The target was a type II toxin-antitoxin system RelE family toxin from Burkholderiales.

Target sequence: MELQFDITRRFEKDMDRLSKDDQRRIAVSIDKYAAGFDVDRGDSTHHIYQPHMPPLPEGFDSSLYVLRATQQIRVILTIENDPLFDRKLVTLIRVVKHDLLDRAFNSIVESLYQQLRSGGQGNG

Starting nanobody, numbered sequentially rather than by an antibody scheme: EVQLVESGGGVVQPGGSLRLSCVASRIDYDILFMAWYRQTPGNQRDWLATITLGGRTSYADSVKGRFTVSRDNAKNTVYLQMNSLRPEDTALYYCRDLFSGYWGQGTLVTVSS

Predicted starting complex, target first:
């Protein structure tokens, strides 16, 4: 199964604010835990889990996950399988400290909801 | 400030090979996750291959089996070995540091008889 990564502009900015040591620890954590994650099981683990979110309109399901990259650092990402091409796509959305996770996650969910209301431009 | 510099592009006949390199310009900058992309005029950049810090590799279907990505962390360099080149591989090739978002300036590969 081939693994493709993508990032958002906000993820780039978040990473730029971190030390090089933290950037390396995050990279190690993503390689170790996100690259091998089986979305078909959907089971939460200590390192990667799917937070509770309100139902999305029109039956849209979230592929949104949180990775505990370090004790203080959380990565918000999506993980999607493409069974037609035997490919997993990991999109890195945000890097935040754990005490800001709820606010950042809820902001992403709200933005997704607004995109769906305006014609589904954020369905990715 | 980090610069990524691609090299190794050129003109080659169909069935030929080229090796591209991507190097970061600063000694204190570690390449973490790197990806290769290509772009033809009027189109978006297409993802080709990824290599992680730990050496895990992934490939787009269009290049799988023909292209190999590798890295030499001591030289702070990532490579793309391109074999069995086809005319549709003609493009401007970019490396990208996935975590910083930095792009190189591109190196041109032309495959024609």
């Amino acid at each position: 199964m081939e693994l493709q990564f993508d990032i958002t502009r906000r993820f780039e900015k978040d990473m730029d604010r971190l030390s090089k040591d933290d950037q390396r620890r995050i990279a190690v954590s993503i390689d170790k835990y996100a690259a091998g994650f089986d979305v078909d099981r959907g089971d939460s683990t200590h390192h990667i889990y799917q937070p509770h979110m309100p139902p999305l309109p029109e039956g849209f399901d979230s592929s949104l996950y949180v990775l505990r990259a370090t004790q203080q650092i959380r990565v918000i990402l999506t993980i999607e399988n493409d069974p037609l091409f035997d490919r997993k796509l990991v999109t890195l959305i945000r890097v935040v400290k754990h005490d800001l996770l709820d606010r950042a996650f809820n902001s992403i969910v709200e933005s997704l909801y607004q995109q769906l209301r305006s014609g589904g431009q954020g369905n990715g | 400030e980090v610069q990524l510099v691609e090299s190794g592009g050129g003109v080659v006949q169909p069935g030929g090979s080229l090796r591209l390199s991507c190097v970061a310009s600063r000694i204190d900058y570690d390449i973490l996750f790197m990806a290769w992309y290509r772009q033809t005029p009027g189109n978006q950049r297409d993802w080709l291959a990824t290599i992680t810090l730990g050496g895990r590799t992934s490939y787009a279907d269009s290049v799988k089996g023909r292209f190999t990505v590798s890295r030499d962390n001591a030289k702070n360099t990532v490579y793309l070995q391109m074999n069995s080149l086809r005319p549709e591989d003609t493009a401007l090739y970019y490396c990208r540091d996935l975590f910083s978002g930095y792009w190189g300036q591109g190196t041109l590969v032309t495959v024609s008889s």

All structures and binding outcomes here came from computational prediction, and none was measured.

## Step 1: position 101

On swapping G to Y at position 101, in the binder's CDR3, predicted binding improved. G101 had only grazed the target's I7 and E12, whereas the tyrosine rested against E12. The ring probably supplied contact surface that glycine, lacking a side chain, could not. This variant became the reference, the best design so far and the base for the next swap.

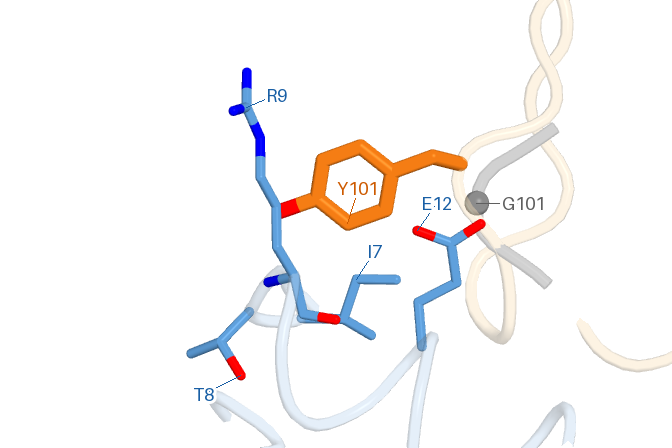
G to Y at binder position 101, with the old residue in gray, the new in orange and target I7, T8, R9 and E12 in blue. These views use one predicted model apiece and draw its polar contacts as dashes; the description keeps to bonds found in a majority of the models.

## Step 2: position 59

When Y to H was introduced at position 59, in CDR2, the computed verdict was a large impairment. The binder's Y59 had hydrogen-bonded through its backbone to the target's E2. With histidine, the complex could not be placed reliably, so the new contacts were unknown and the loss was unexplained. The reference was unchanged.

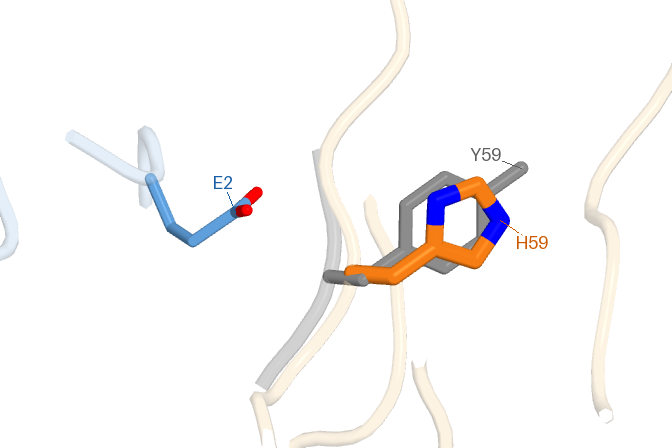
Y to H at binder position 59, shown with target E2.

## Step 3: position 100

The variant with S to H at position 100, in CDR3, was predicted to bind better and became the reference. Serine had made no consistent contact, and histidine only brushed the target's I7 and E12. Elsewhere, the binder's framework residue Y37 gained a hydrogen bond to the backbone of target F5, and its W47 came against target R87. The benefit may therefore have been indirect, through a change in how the binder sat.

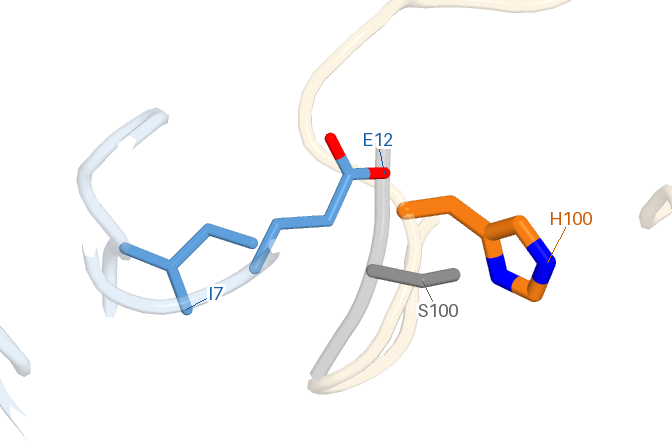
S to H at binder position 100, shown with target I7 and E12.

## Step 4: position 59

Against the new reference, Y to H at position 59 was predicted to give a far poorer binder, and it was not kept. The backbone hydrogen bond to target E2 faded to a marginal contact. The binder's Y37, W47 and Y101 also lost contacts with target F5, R87 and I7, respectively. A smaller, more polar ring may have supported this part of CDR2 less well, disturbing the fit along the target's N-terminal strand.

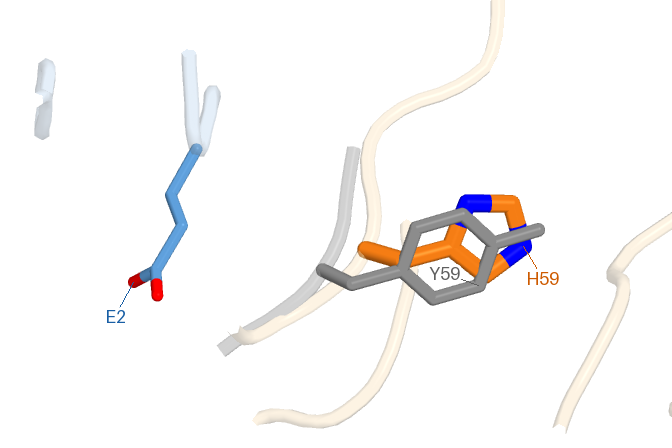
Y to H at binder position 59, drawn with target E2.

## Step 5: position 28

Swapping D to G at position 28, in CDR1, left the modelled hold on the target looser, and the reference stood. Aspartate had lightly touched the target's K20, while glycine made no lasting contact. The binder's Y37, W47 and T50 also lost contacts with target L3 and F5. Removing a negative charge near a lysine, or making the loop more flexible, could have contributed.

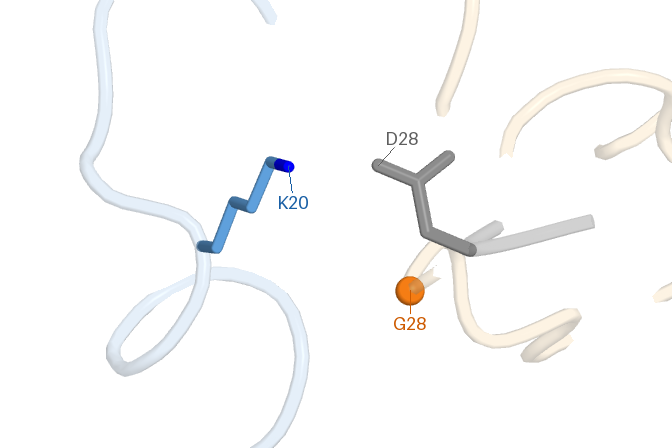
D to G at binder position 28, shown with target K20.

## Step 6: position 102

A swap of Y to F at position 102, in CDR3, left a much weaker predicted binder and was discarded. Tyrosine had lain against the target's R9 and hydrogen-bonded to it, whereas phenylalanine had no stable partner. The binder shifted, its Y37 and T50 lost contacts with target F5, and its Y101 came away from target E12. A wholly nonpolar ring may have suited this position poorly, and the wider shift could have mattered more than the missing bond.

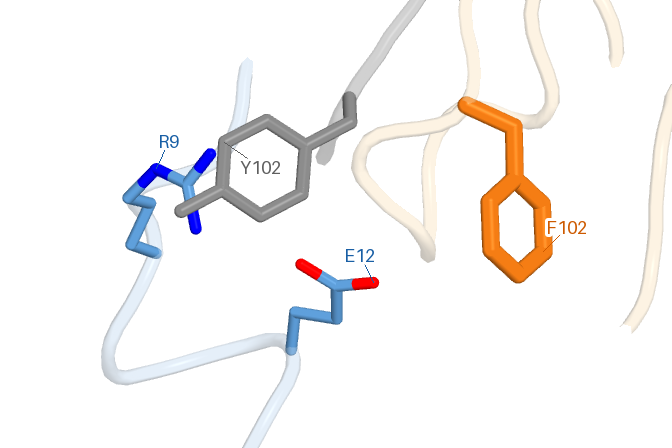
Y to F at binder position 102, shown with target R9 and E12.

## Step 7: position 58

With S to N at position 58, in CDR2, predicted binding suffered badly, so serine was retained. The binder's S58 had fitted against the target's E2 and L3 and hydrogen-bonded to the L3 backbone. The variant yielded no dependable arrangement of the complex. Asparagine can also form hydrogen bonds, but it may have been too large for so close an approach to the strand.

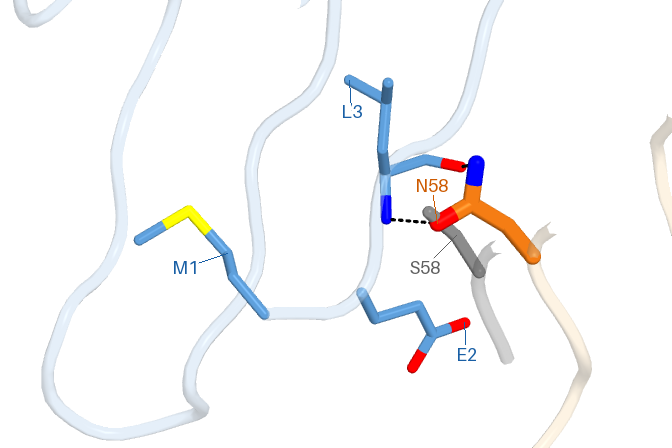
S to N at binder position 58, shown with target M1, E2 and L3.

## Step 8: position 33

Once F to Y was introduced at position 33, in CDR1, the prediction was for impaired binding, and the swap was rejected. Both rings contacted the target's F5, I30 and D31, and tyrosine added hydrogen bonds to D31, including its backbone. The contacts alone did not explain the decline. Burying a polar hydroxyl beside this largely hydrophobic patch may have cost more than the new bonds returned.

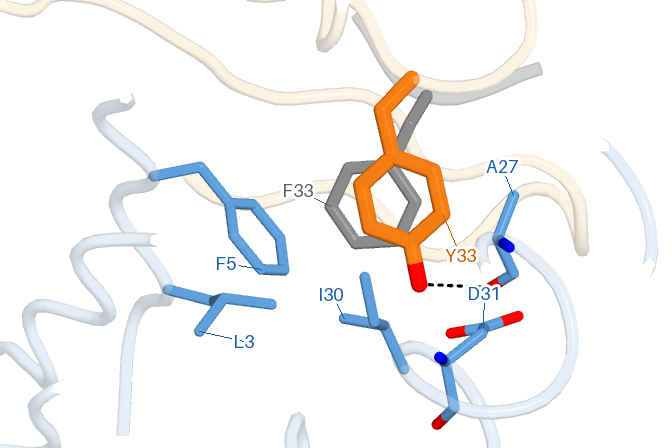
F to Y at binder position 33, shown with target L3, F5, A27, I30 and D31.

## Step 9: position 99

The variant with F to N at position 99, in CDR3, bound better in the prediction and became the reference. Phenylalanine had leaned on the target's M15 and Q23. Asparagine kept the M15 contact and added a hydrogen bond to target D16, suggesting that a compact amide suited this partly polar helix surface.

The rest of the interface also adjusted. The binder's L53 gained contact with target A27, and its L98 with target I30. Its L32 left target A27, its G54 lost a backbone hydrogen bond to target D31, and its R56 left target A35.

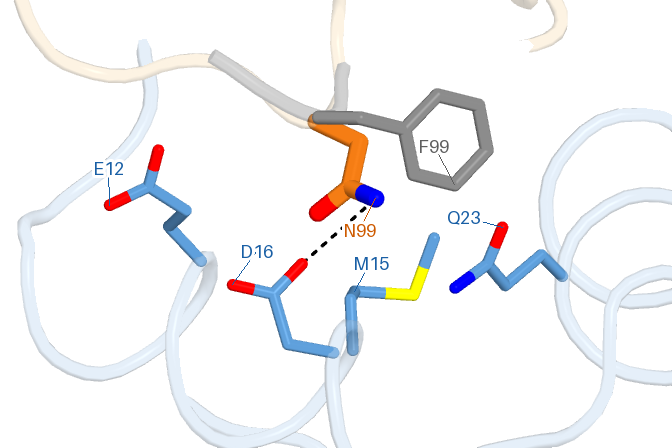
F to N at binder position 99, shown with target E12, M15, D16 and Q23.

## Step 10: position 98

Relative to the reference, L to Y at position 98, in CDR3, was predicted to make a poorer binder and was dropped. Leucine had nestled among the target's F5, A27, I30 and L92, whereas tyrosine reached only F5 and I7. The binder's A35 lost contact with target F5, its N99 lost the bond to target D16, and its L32 replaced L53 at target A27. The larger, flat ring probably fitted this hydrophobic cluster less well than a branched aliphatic chain.

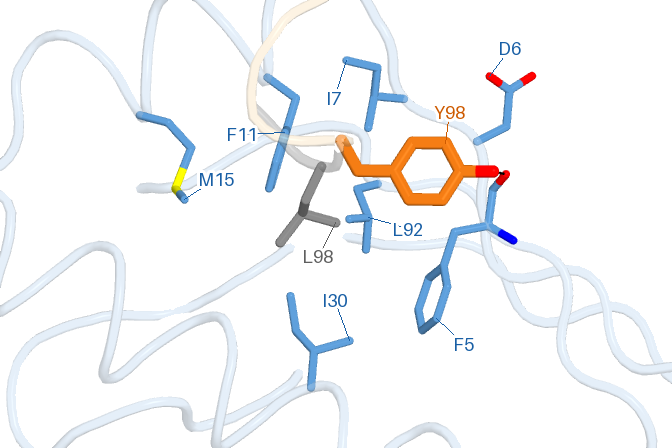
L to Y at binder position 98, shown with target F5, D6, I7, F11, M15, I30 and L92.

## Step 11: position 101

Reverting Y to G at position 101 left the computed hold far looser, so tyrosine stayed. By now the ring lay across the target's I7, T8, R9 and E12, and glycine preserved only the backbone hydrogen bond to E12. The binder's N99 and Y102 lost their bonds to target D16 and R9, and its L53 left target A27. New contacts from binder L32 and R56 did not compensate. The ring apparently helped to seat the surrounding loop.

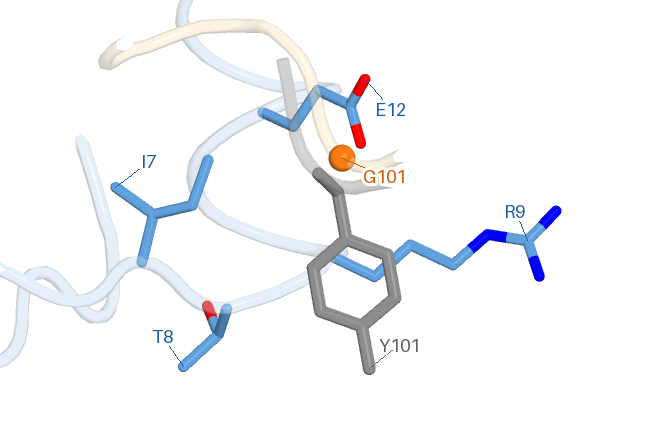
Y to G at binder position 101, shown with target I7, T8, R9 and E12.

## Step 12: position 59

Swapping Y to F at position 59 left an about equally good binder in the prediction, and the reference was unchanged. The backbone hydrogen bond to target E2 persisted. Together with the histidine results, this suggested that a six-membered aromatic ring mattered here and that the hydroxyl was dispensable.

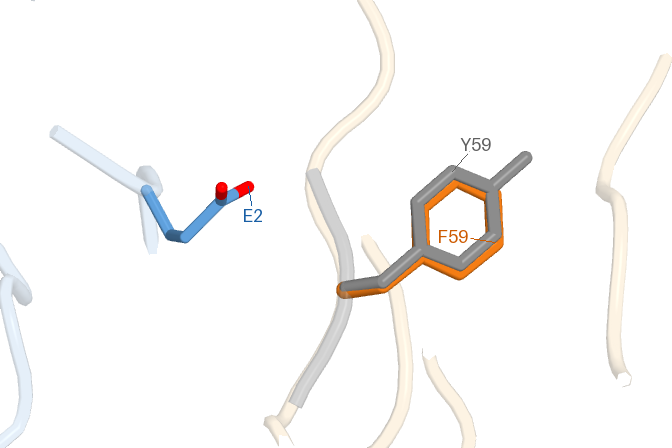
Y to F at binder position 59, shown with target E2.

## Step 13: position 28

For D to E at position 28, predicted binding was essentially unaffected, and aspartate was kept. In this reference, the binder's D28 hydrogen-bonded through its backbone to the target's K20, and glutamate did the same. With the negative charge preserved, the extra length appeared to matter little.

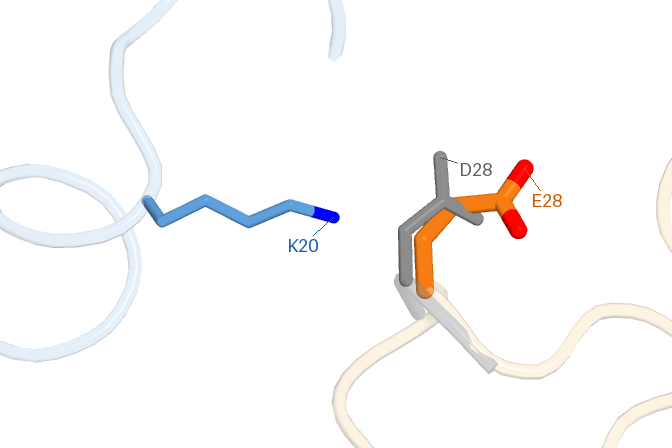
D to E at binder position 28, shown with target K20.

## Step 14: position 101

When Y to K was introduced at position 101, the modelled result was a severe impairment, and the swap was discarded. Tyrosine's broad contact with target I7, T8, R9 and E12 gave way to a complex too uncertain to interpret. Although lysine could in principle pair with E12, it lacks a flat ring and would bring positive charge near target R9. Either factor could have contributed.

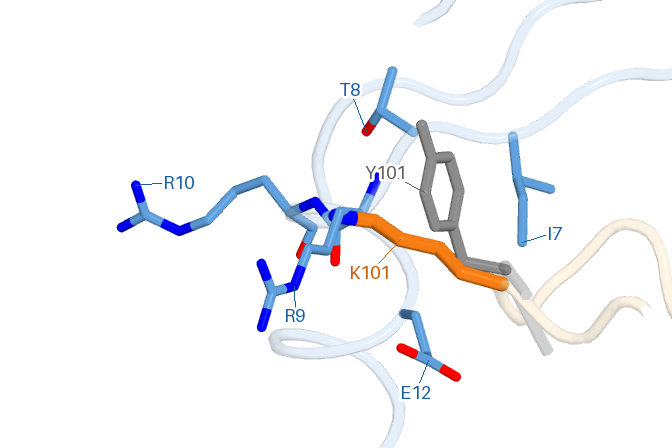
Y to K at binder position 101, with the variant laid onto the earlier design's pose beside target I7, T8, R9, R10 and E12.

## Step 15: position 33

The variant with F to K at position 33 was predicted to bind far worse and was dropped. Phenylalanine had sat against the target's F5, A27, I30 and D31, while lysine gave no trustworthy binding geometry. As with tyrosine, a polar group probably suited this mostly nonpolar patch poorly, despite the nearby acidic D31.

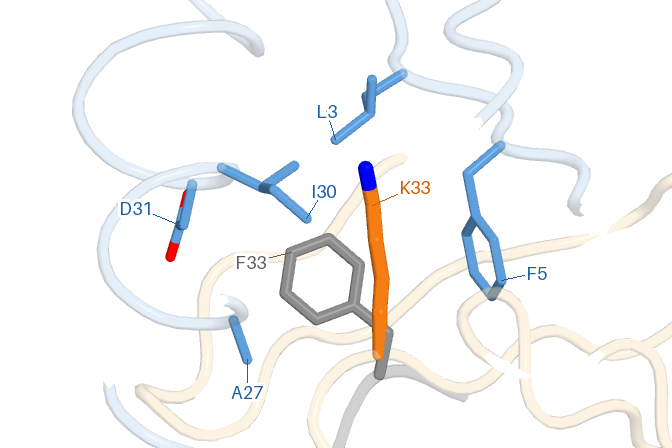
F to K at binder position 33, with the variant laid onto the earlier design's pose beside target L3, F5, A27, I30 and D31.

## Step 16: position 102

Against the reference, Y to R at position 102 was predicted to leave binding about the same, and it was not adopted. Arginine gave up both the packing and the hydrogen bond with target R9 and found no steady replacement. That contact was therefore apparently not essential, and its loss alone could not account for the phenylalanine result. A polar side chain may simply have been easier to accommodate here.

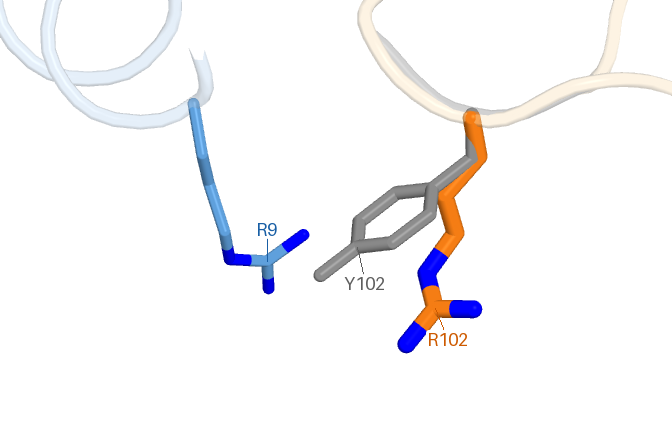
Y to R at binder position 102, shown with target R9.

## Step 17: position 28

Swapping D to L at position 28 loosened the predicted hold, and the reference stood. The backbone hydrogen bond to target K20 survived, and the binder's L32 gained contact with target A27, so the contacts did not explain the loss. Glycine and leucine both fared worse while glutamate was tolerated, which suggested that negative charge was useful near K20.

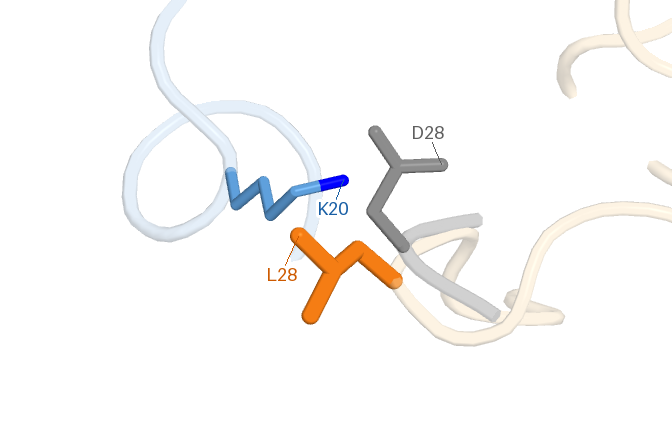
D to L at binder position 28, shown with target K20.

## Step 18: position 35

A swap of A to M at position 35, in CDR1, left the binder about as strong in the prediction and was not carried forward. Both side chains touched the target's F5. With methionine, the binder's L98 lost contact with target F5 and I30, and its L32 replaced L53 at target A27. The added bulk seemed to redistribute the packing without improving it.

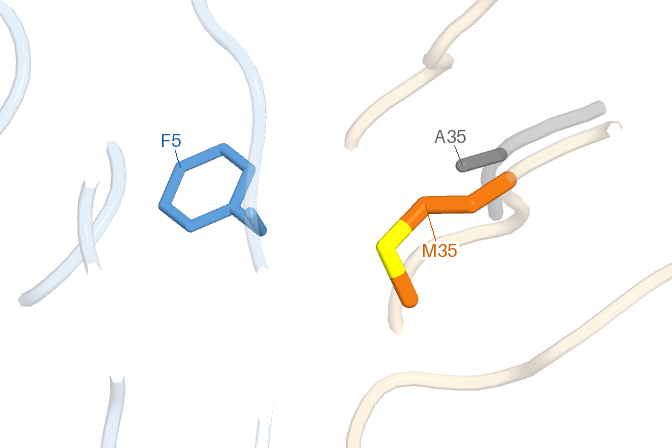
A to M at binder position 35, shown with target F5.

## Final design and target preferences

The best design overall came from step 9 and carried G to Y at position 101, S to H at position 100 and F to N at position 99. It was predicted to bind far better than the starting nanobody, with a confidently modelled interface.

Final sequence: EVQLVESGGGVVQPGGSLRLSCVASRIDYDILFMAWYRQTPGNQRDWLATITLGGRTSYADSVKGRFTVSRDNAKNTVYLQMNSLRPEDTALYYCRDLNHYYWGQGTLVTVSS

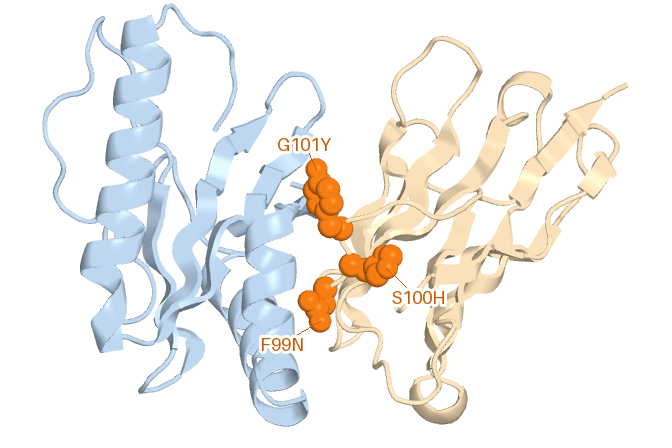
The whole final complex, with the target in pale blue, the binder in pale orange and the side chains that differ from the start as orange spheres.

The predictions favored nonpolar side chains against the target's F5, A27, I30 and L92, supplied by the binder's F33 and L98. On the target's surface from I7 to D16, they favored a broad ring at binder position 101 and a small amide at 99, with histidine at 100 probably helping indirectly. Along the target's N-terminal strand, they favored the small S58 beside tyrosine or phenylalanine at 59. Near target K20, they favored an acidic residue at binder position 28.

The modelled interface also included salt bridges from the binder's D30, R56, K64 and R96 to the target's R24, D31, E2 and D6, respectively, although no swap tested them.

The predictions argued against polar or charged groups at binder position 33, larger replacements such as asparagine at 58 or tyrosine at 98, and histidine at 59. They also disfavored glycine or leucine at 28, glycine or lysine at 101, and phenylalanine at 102.